# Mutating a minibinder against a putative endonuclease domain

A bulky tryptophan sits in a loop near the N-terminus of our target, a putative restriction endonuclease domain-containing protein from Actinomycetes. Facing this target is a 65-residue minibinder.

Target sequence: MTALPDWMVLSPEGLSAEAYEGLPEDISRRIEIVDGAIVVNAAPRRAHQILGRRLANAIEYVCGDHLAVSTDIDLRLRDIPLLNRRPDIAVYDASLPDEETLRPGHCLMVVEVMSPASVTADQKDKPAEYAAAGIKHYWRVELDDHDHGPAVFRYRLDPTTGLYASAGVDTGKLKVSAPLSLEIDLIELI

Starting binder: MTREEKFEEFKEKLYEKFGDDKDEAEELIPIIYYPVLKNRDPSRFNFFFDEDDDRVIIRPKPEEE

Backbone model:
């Protein structure tokens, strides 16, 4: 048995990818690494988990053989300092081997499900990180108590600015033709 | 520093960040301290509570701090 990495004492860059990969799964699924800092998130509420699962299933239903959909998967945005996010849903190349960590070059779209209490700092930091990584599509899904179900804010990367530009906001029904042809009655996701 | 002293120092830092809300601080012990930090000196870490997003951010102190 080798000694544990001493990243906490000797590295200003924080937790390394090797140290992260050495964590037990029941720990690593509860954290993200943001420029080496350990970020411990609250456990998602039941409604968040249900919405994420149902939306991922709906997206997968319209994916051809060339795309895969996963929930709660490691997305490695940078190795040093480590930037490792766990988006609620990722849509990516089906050709990615099971053993390989998902990276932006294989990722078509990221979807984040947020409740009203999960507020503004994540709404700015995560989209900026995904855009800087070159991920072309980003959806933010706000979970609420309204009769119409969740709201979906869609964004597309503008290659001239390197920032996301709005591609639409959907309430009641999500109907899109890009990046996938999808139509969902949003109340069915809660 | 003994193992017990390291553990108490970690708890003191958590309580300092969360105030007197012991339940929130106690949730982090099994998630972070025992798997990641128990063999480390807690005084070498900065702890930040992000109340807007209900999360804790843990960062090693800069070497020269």
């Amino acid at each position: 048995m080798t000694a544990l990495p001493d990243w906490m004492v000797l590295s200003p860059e924080g937790l390394s990818a090797e140290a992260y990969e050495g964590l037990p799964e029941d720990i690593s699924r509860r954290i993200e690494i943001v420029d080496g800092a350990i970020v411990v998130n609250a456990a998602p509420r039941r409604a968040h988990q249900i919405l994420g699962r149902r939306l991922a299933n709906a997206i997968e239903y319209v994916c051809g053989d060339h795309l895969a959909v996963s929930t709660d998967i490691d997305l490695r945005l940078r190795d040093i300092p480590l930037l490792n996010r766990r988006p609620d849903i990722a849509v990516y190349d089906a050709s990615l081997p099971d053993e390989e960590t998902l990276r932006p070059g294989h990722c078509l779209m990221v979807v984040e499900v947020m409740s009203p209490a999960s507020v503004t700092a994540d709404q700015k930091d995560k989209p900026a990180e995904y855009a800087a990584a070159g991920i072309k599509h980003y959806w933010r899904v706000e979970l609420d108590d309204h009769d119409h179900g969740p709201a979906v804010f869609r964004y597309r990367l503008d290659p001239t600015t390197g920032l996301y530009a709005s591609a639409g906001v959907d309430t009641g029904k999500l109907k899109v033709s890009a990046p996938l042809s999808l139509e969902i009655d949003l109340i069915e996701l809660i | 520093m003994t193992r017990e002293e390291k553990f108490e120092e970690f708890k003191e830092k958590l309580y300092e960040k969360f105030g007197d809300d012991k339940d929130e601080a106690e949730e982090l012990i099994p998630i972070i301290y025992y798997p990641v930090l128990k063999n480390r000196d807690p005084s070498r870490f900065n702890f930040f509570f992000d109340e807007d997003d209900d999360r804790v951010i843990i960062r090693p102190k800069p070497e020269e701090e």

The structures and outcomes here are all computed rather than measured, with each change judged from a model of the complex. Every variant mutates the working design, the best binder so far. At the start, that binder cannot be placed reliably on the target.

## P35→A, N39→T and F45→Y

What verdict would you give these mutations? Neutral: predicted binding is flat. Alanine replaces a proline in the binder's second helix, threonine enters a loop, and the first strand gains a hydroxyl. No dependable pose emerges, and we keep the starting design.

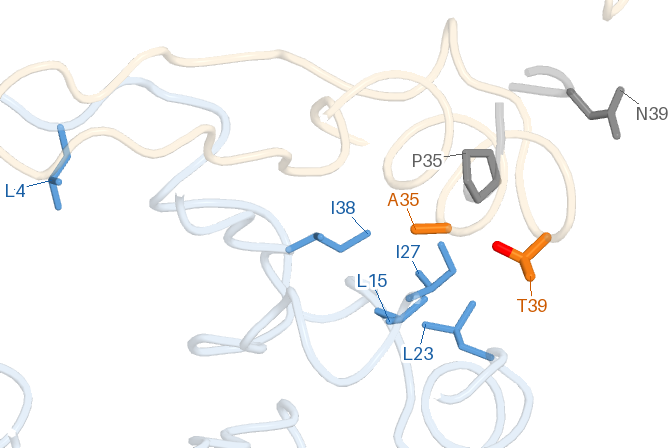
P35→A and N39→T near target L23, I27 and I38, with old side chains gray, new ones orange and target residues blue. Each close-up shows one of several predicted models, with close polar atoms joined by dashes; some don't hold up in repeat predictions, and the text doesn't count them.

## L28→I and F45→A

Would this pair tighten or loosen the grip? Neither, the model suggests. Branching a side chain differently in the second helix and removing the first strand's ring leave the placement just as uncertain.

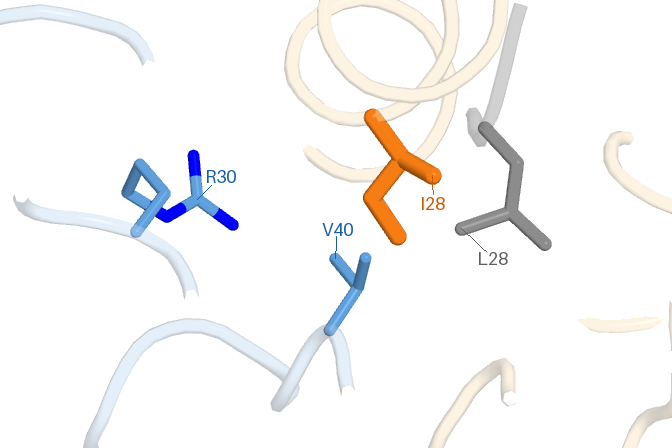
L28→I with target R30 and V40.

## R40→E, F45→Y and D52→T

Does this variant bind more or less avidly than the working design? About equally, by prediction. One loop charge is reversed, another is removed and the tyrosine returns, but there are still no trustworthy contacts.

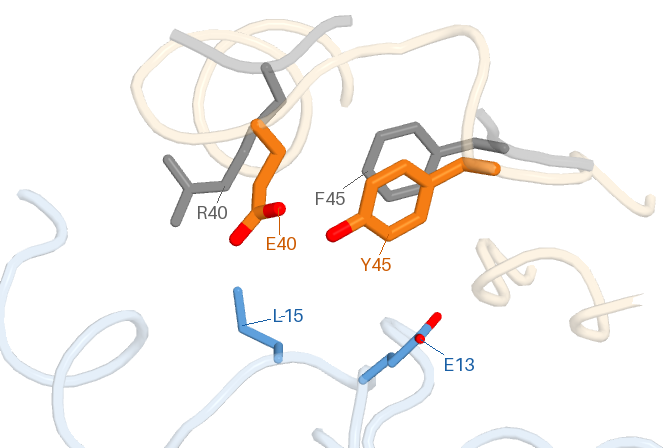
R40→E and F45→Y near target E13 and L15, with the old binder overlaid on the new pose.

## I32→T, F45→L and R55→S

How would you characterise this variant's binding? Unchanged, as modelled. The second helix becomes more polar and both strands lose a large side chain, without settling the binder anywhere.

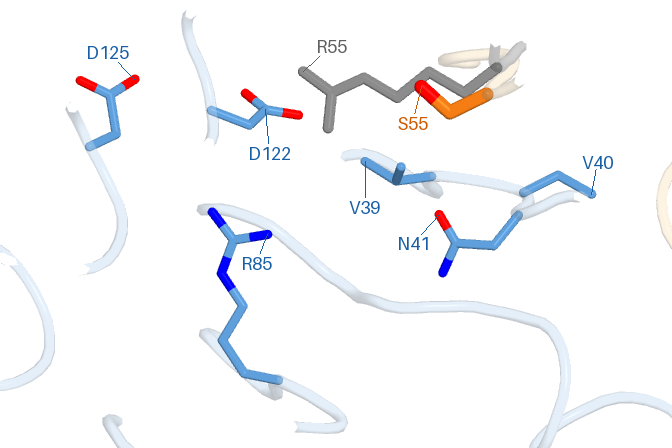
R55→S with target V39, R85 and D122.

## E12→R, R40→E and D53→N

Do these improve or worsen binding? Neither; the prediction looks neutral. Charge reversals in the first helix and a loop, plus an amide replacing a loop acid, leave the pose unresolved.

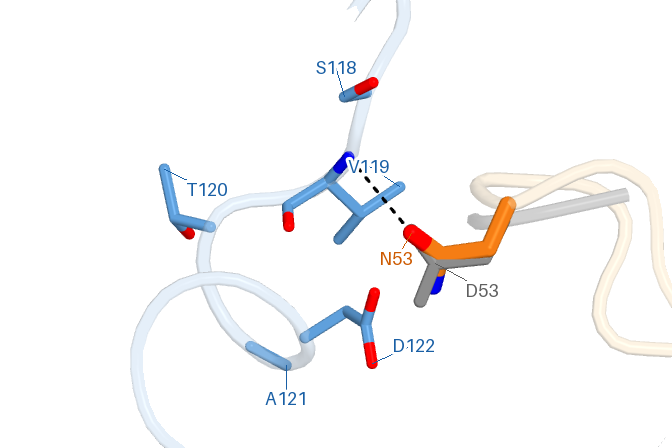
D53→N beside target S118, T120 and D122.

## L28→V, I31→A and D54→W

What is your verdict here? Neutral again, with computed binding level. Two hydrophobic side chains shrink on the second helix and a large ring joins the second strand, yet no clear interface forms.

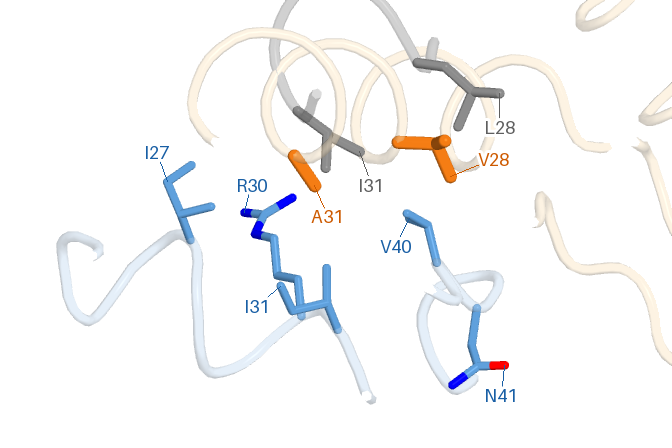
I31→A and L28→V with target I27, R30 and V40.

## P30→M, R40→Y and D53→L

Will these tighten or loosen the grip? They are predicted to loosen it. All three add hydrophobic surface, on the second helix and in loops. With no reliable pose before or after, contacts cannot explain the decline.

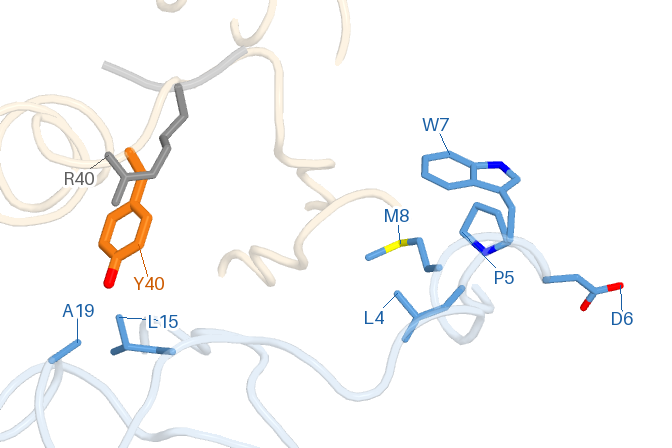
R40→Y near target D6, W7 and M8.

## D53→K and R55→P

More avid than the working design, or less? Less, in the model. Besides the loop's charge reversal, proline removes a backbone NH from the second strand and may disturb it, though the pose remains too uncertain to tell. We still hold the starting design.

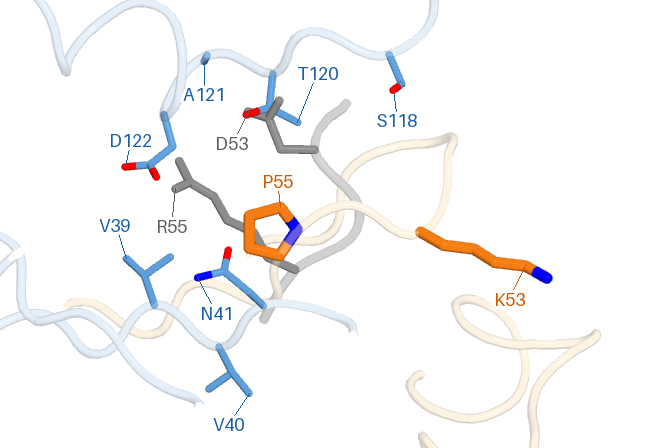
R55→P and D53→K with target V39, S118 and D122.

## P35→L and D53→N

How would you describe binding with this pair? Greatly improved, by prediction, and the binder now has a definite pose. Its L35 rests against target L23 and I27, while its N53 hydrogen-bonds to target S118.

Replacing proline may regularise the second helix, and leucine offers a hydrophobic surface that alanine largely lacked. Asparagine did not help in its earlier combination, but neither mutation is tested alone. Both enter the working design.

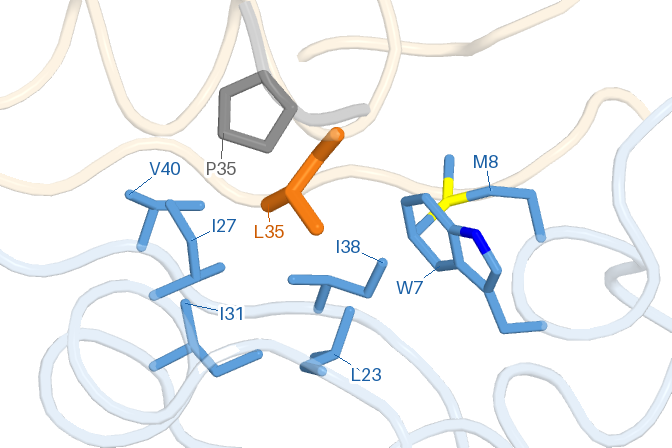
P35→L near target L23 and I27, with the old binder overlaid on the new pose.

## D54→S, V56→D and P60→K

Do these second-strand mutations improve or worsen binding? They worsen it sharply in the model, and the pose dissolves. Previously, binder D54 and V56 made backbone hydrogen bonds with target A42 and V40, D54 formed a salt bridge with target R45, and P60 touched target L10. New charges along this largely hydrophobic edge are a plausible cause.

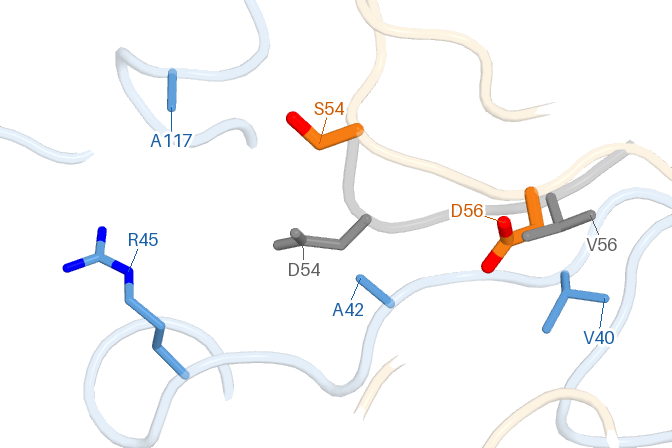
V56→D and D54→S with target V40, A42 and R45.

## E9→I and I57→V

What verdict does this pair earn? Strongly unfavourable: predicted binding falls. Binder position 9, in the first helix, has no lasting target contact either way, and the shorter V57 still meets target V39. Yet the binder's second helix loses contacts with target V40, N41 and A43. The local contacts do not explain why.

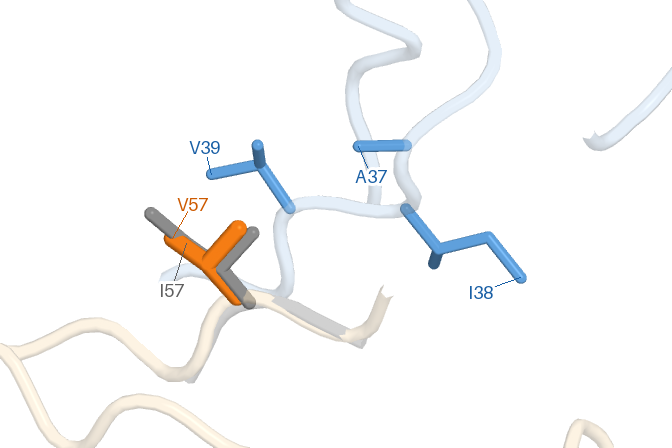
I57→V with target A37, I38 and V39.

## E12→R, N39→I and D54→G

Would these tighten or loosen the grip? Tighten it greatly, the model predicts. Binder N39 had no stable partner, whereas I39 nestles against target M8 and L10. Nearby, binder K38 gains hydrogen bonds to the backbone of target D6 and M8, and binder R3 reaches target W7.

G54 gives up the salt bridge to target R45 but keeps the backbone bond to A42. Position 12 stays off the interface, and a few contacts lapse, including binder L35 with target L23. Hydrophobic anchoring of the target's N-terminal loop is a likely explanation, though no mutation is isolated. All three join the working design.

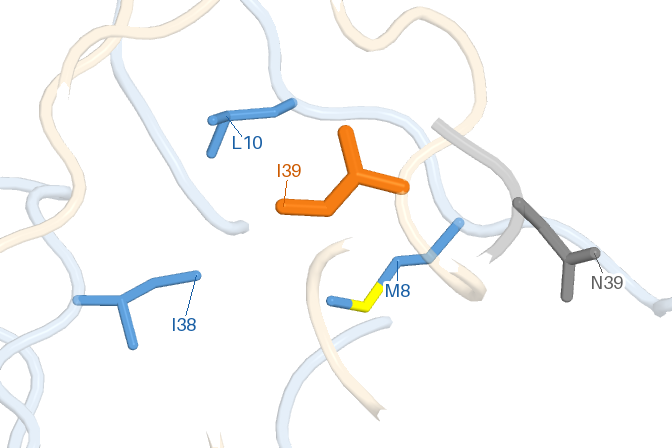
N39→I with target M8, L10 and I38, with the old binder overlaid on the new pose.

## N53→R and K61→R

Is this variant more or less avid? Far less, by prediction. Binder N53 only grazed target S118 and T120; arginine leans on target A121 instead. At position 61, a faint contact with target P12 disappears. The binder also loses G54's backbone bond and E27's salt bridge to target R30, perhaps because the longer residue at 53 displaces its loop.

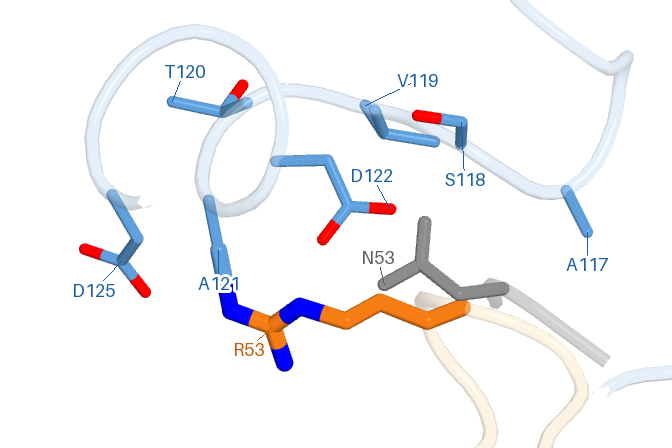
N53→R with target S118, T120 and A121.

## E26→A, Y34→W and I57→V

How would you characterise this combination? Binding is severely impaired, as modelled. Binder W34 adds target L23 to the tyrosine's partners, P24 and I27. V57 retains target V39, and position 26 remains uninvolved. Despite fresh side-chain contacts elsewhere, backbone bonds to target M8 and A42 vanish. I57→V has now appeared in two steep declines, which makes it a suspect.

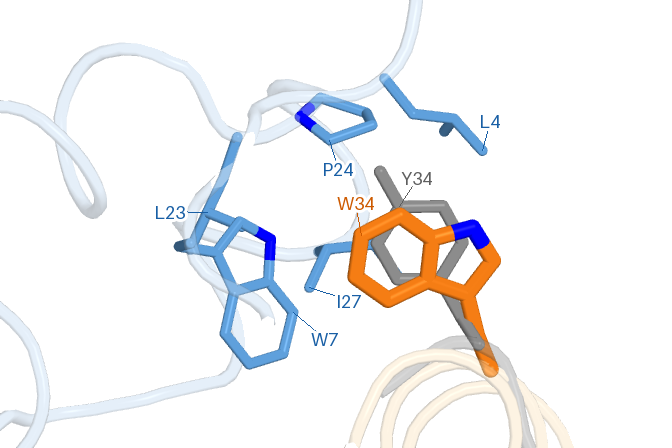
Y34→W with target L23, P24 and I27.

## L28→M and Y34→W

Does this pair improve or worsen binding? Neither; it looks neutral in the model. Binder M28 reaches beyond target V40 to N41 and A42, and W34 again adds target L23. However, binder E27 loses its polar links to target R30 and A43, and K38 its bond to target D6. Gains and losses may cancel, and the working design stands. Tryptophan by itself probably did not cause the previous drop.

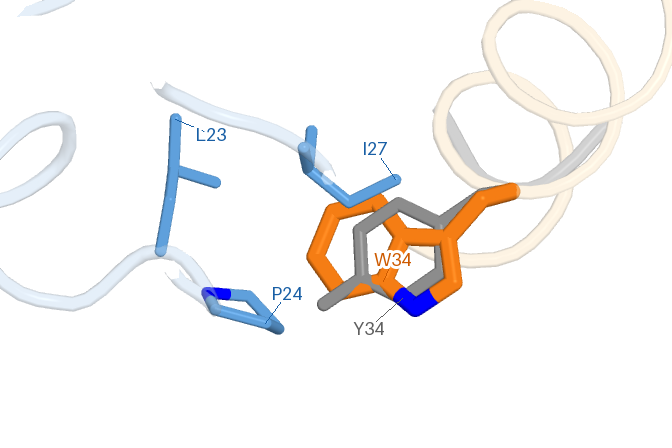
Y34→W against target L23, P24 and I27.

## L37→T, R40→F and V56→W

What verdict would you give these? Very unfavourable, with predicted binding well down. Binder R40 lay against target W7 and bonded to M8's backbone; phenylalanine meets target L15 and I38 instead. T37 loses leucine's glancing contact with target W7, while W56 preserves the backbone bond to target V40. The hold on the target's N-terminal loop appears to suffer most.

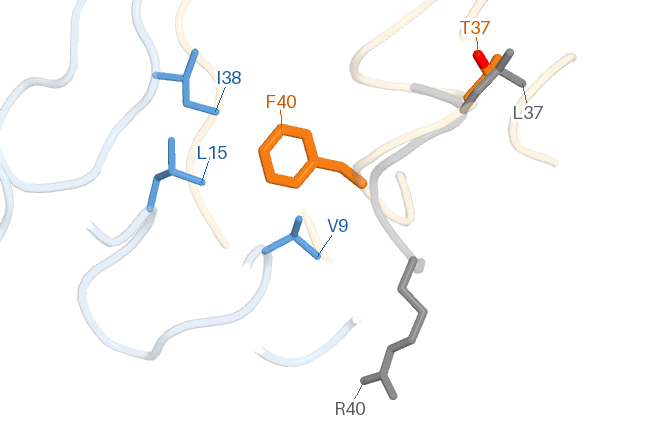
R40→F and L37→T near target V9, L15 and I38, with the old binder overlaid on the new pose.

## E27→R, I31→Q and Y34→L

Will this second-helix variant tighten or loosen the grip? Loosen it considerably, the model predicts, and the pose shifts. Binder R27 still bonds to target A43, but trades the salt bridge with target R30 for a position near the like-charged R45. Q31 hydrogen-bonds to target R30, abandoning isoleucine's contacts with target I27 and V40. L34 leaves target P24 and I27 for R30. Both charge pairing and hydrophobic fit seem poorer.

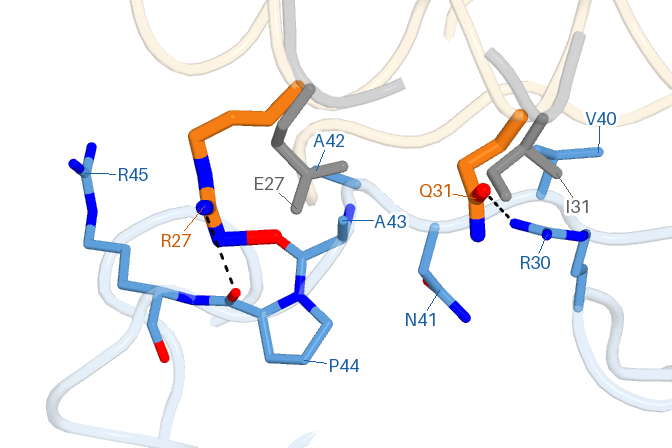
E27→R and I31→Q with target R30, V40, A43 and R45, with the old binder overlaid on the new pose.

## R3→L, I39→V and F45→Y

More avid than the working design, or less? Much less, as computed. Binder L3 loses target W7, and V39 merely brushes target L4 and M8, where isoleucine sat firmly on M8 and L10. Y45 keeps its contact with target L10 and adds a hydrogen bond to that residue's backbone. Even so, binder K38's bonds to target D6 and M8 go, again suggesting a weakened hold on that loop.

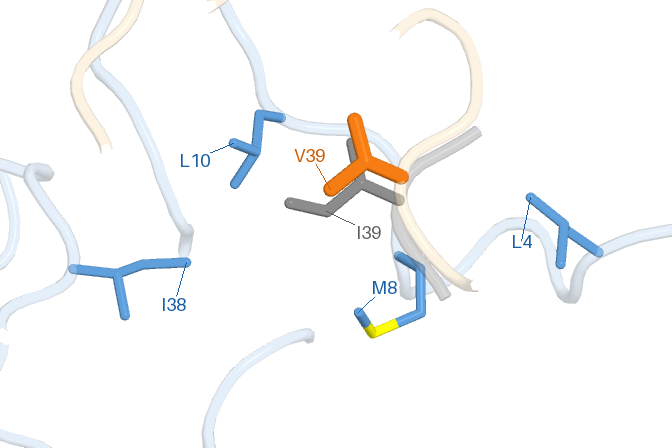
I39→V with target L4, M8 and L10.

## What this target wants

The best design overall carries E12→R, P35→L, N39→I, D53→N and D54→G. It has a confidently modelled interface and is predicted to bind far better than the start.

Final binder: MTREEKFEEFKRKLYEKFGDDKDEAEELIPIIYYLVLKIRDPSRFNFFFDEDNGRVIIRPKPEEE

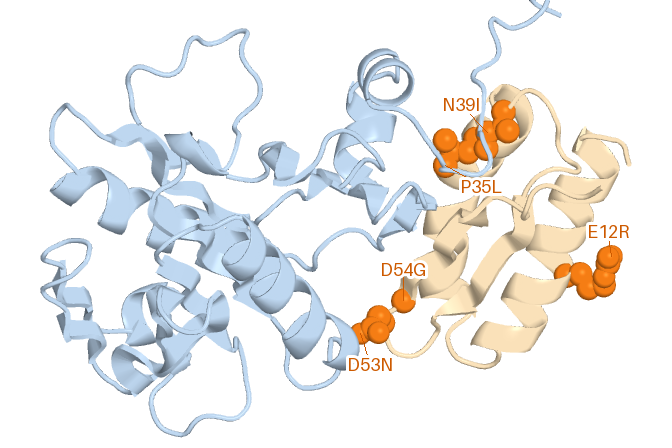
The final complex, with the target pale blue, the binder pale orange and side chains that differ from the start as orange spheres.

The predictions favor a binder strand paired along the target's own, with binder G54, V56 and I58 making backbone bonds to target A42, V40 and I38. Alongside, binder I57 covers target V39, and R55 forms a salt bridge with target D122 despite the nearby positive R85.

On the second helix, they favor an acid at 27 for target R30, hydrophobic side chains at 28, 31 and 32 around target V40, and an aromatic ring at 34 against target P24 and I27. Leucine stays at 35, though it has no steady contact in the final model.

For the target's N-terminal loop, they favor isoleucine at 39 against M8 and L10, supported by binder F45 and P60. The long side chains of binder R3 and R40 meet target W7, while K38 and R40 bond to the loop's backbone.

Since every mutation came in company, the cautions are provisional. The models argue against shortening binder I39 or I57, adding charge at 56 or 60, placing arginine at 27 or 53, and accepting extra side-chain contacts at the cost of backbone hydrogen bonds.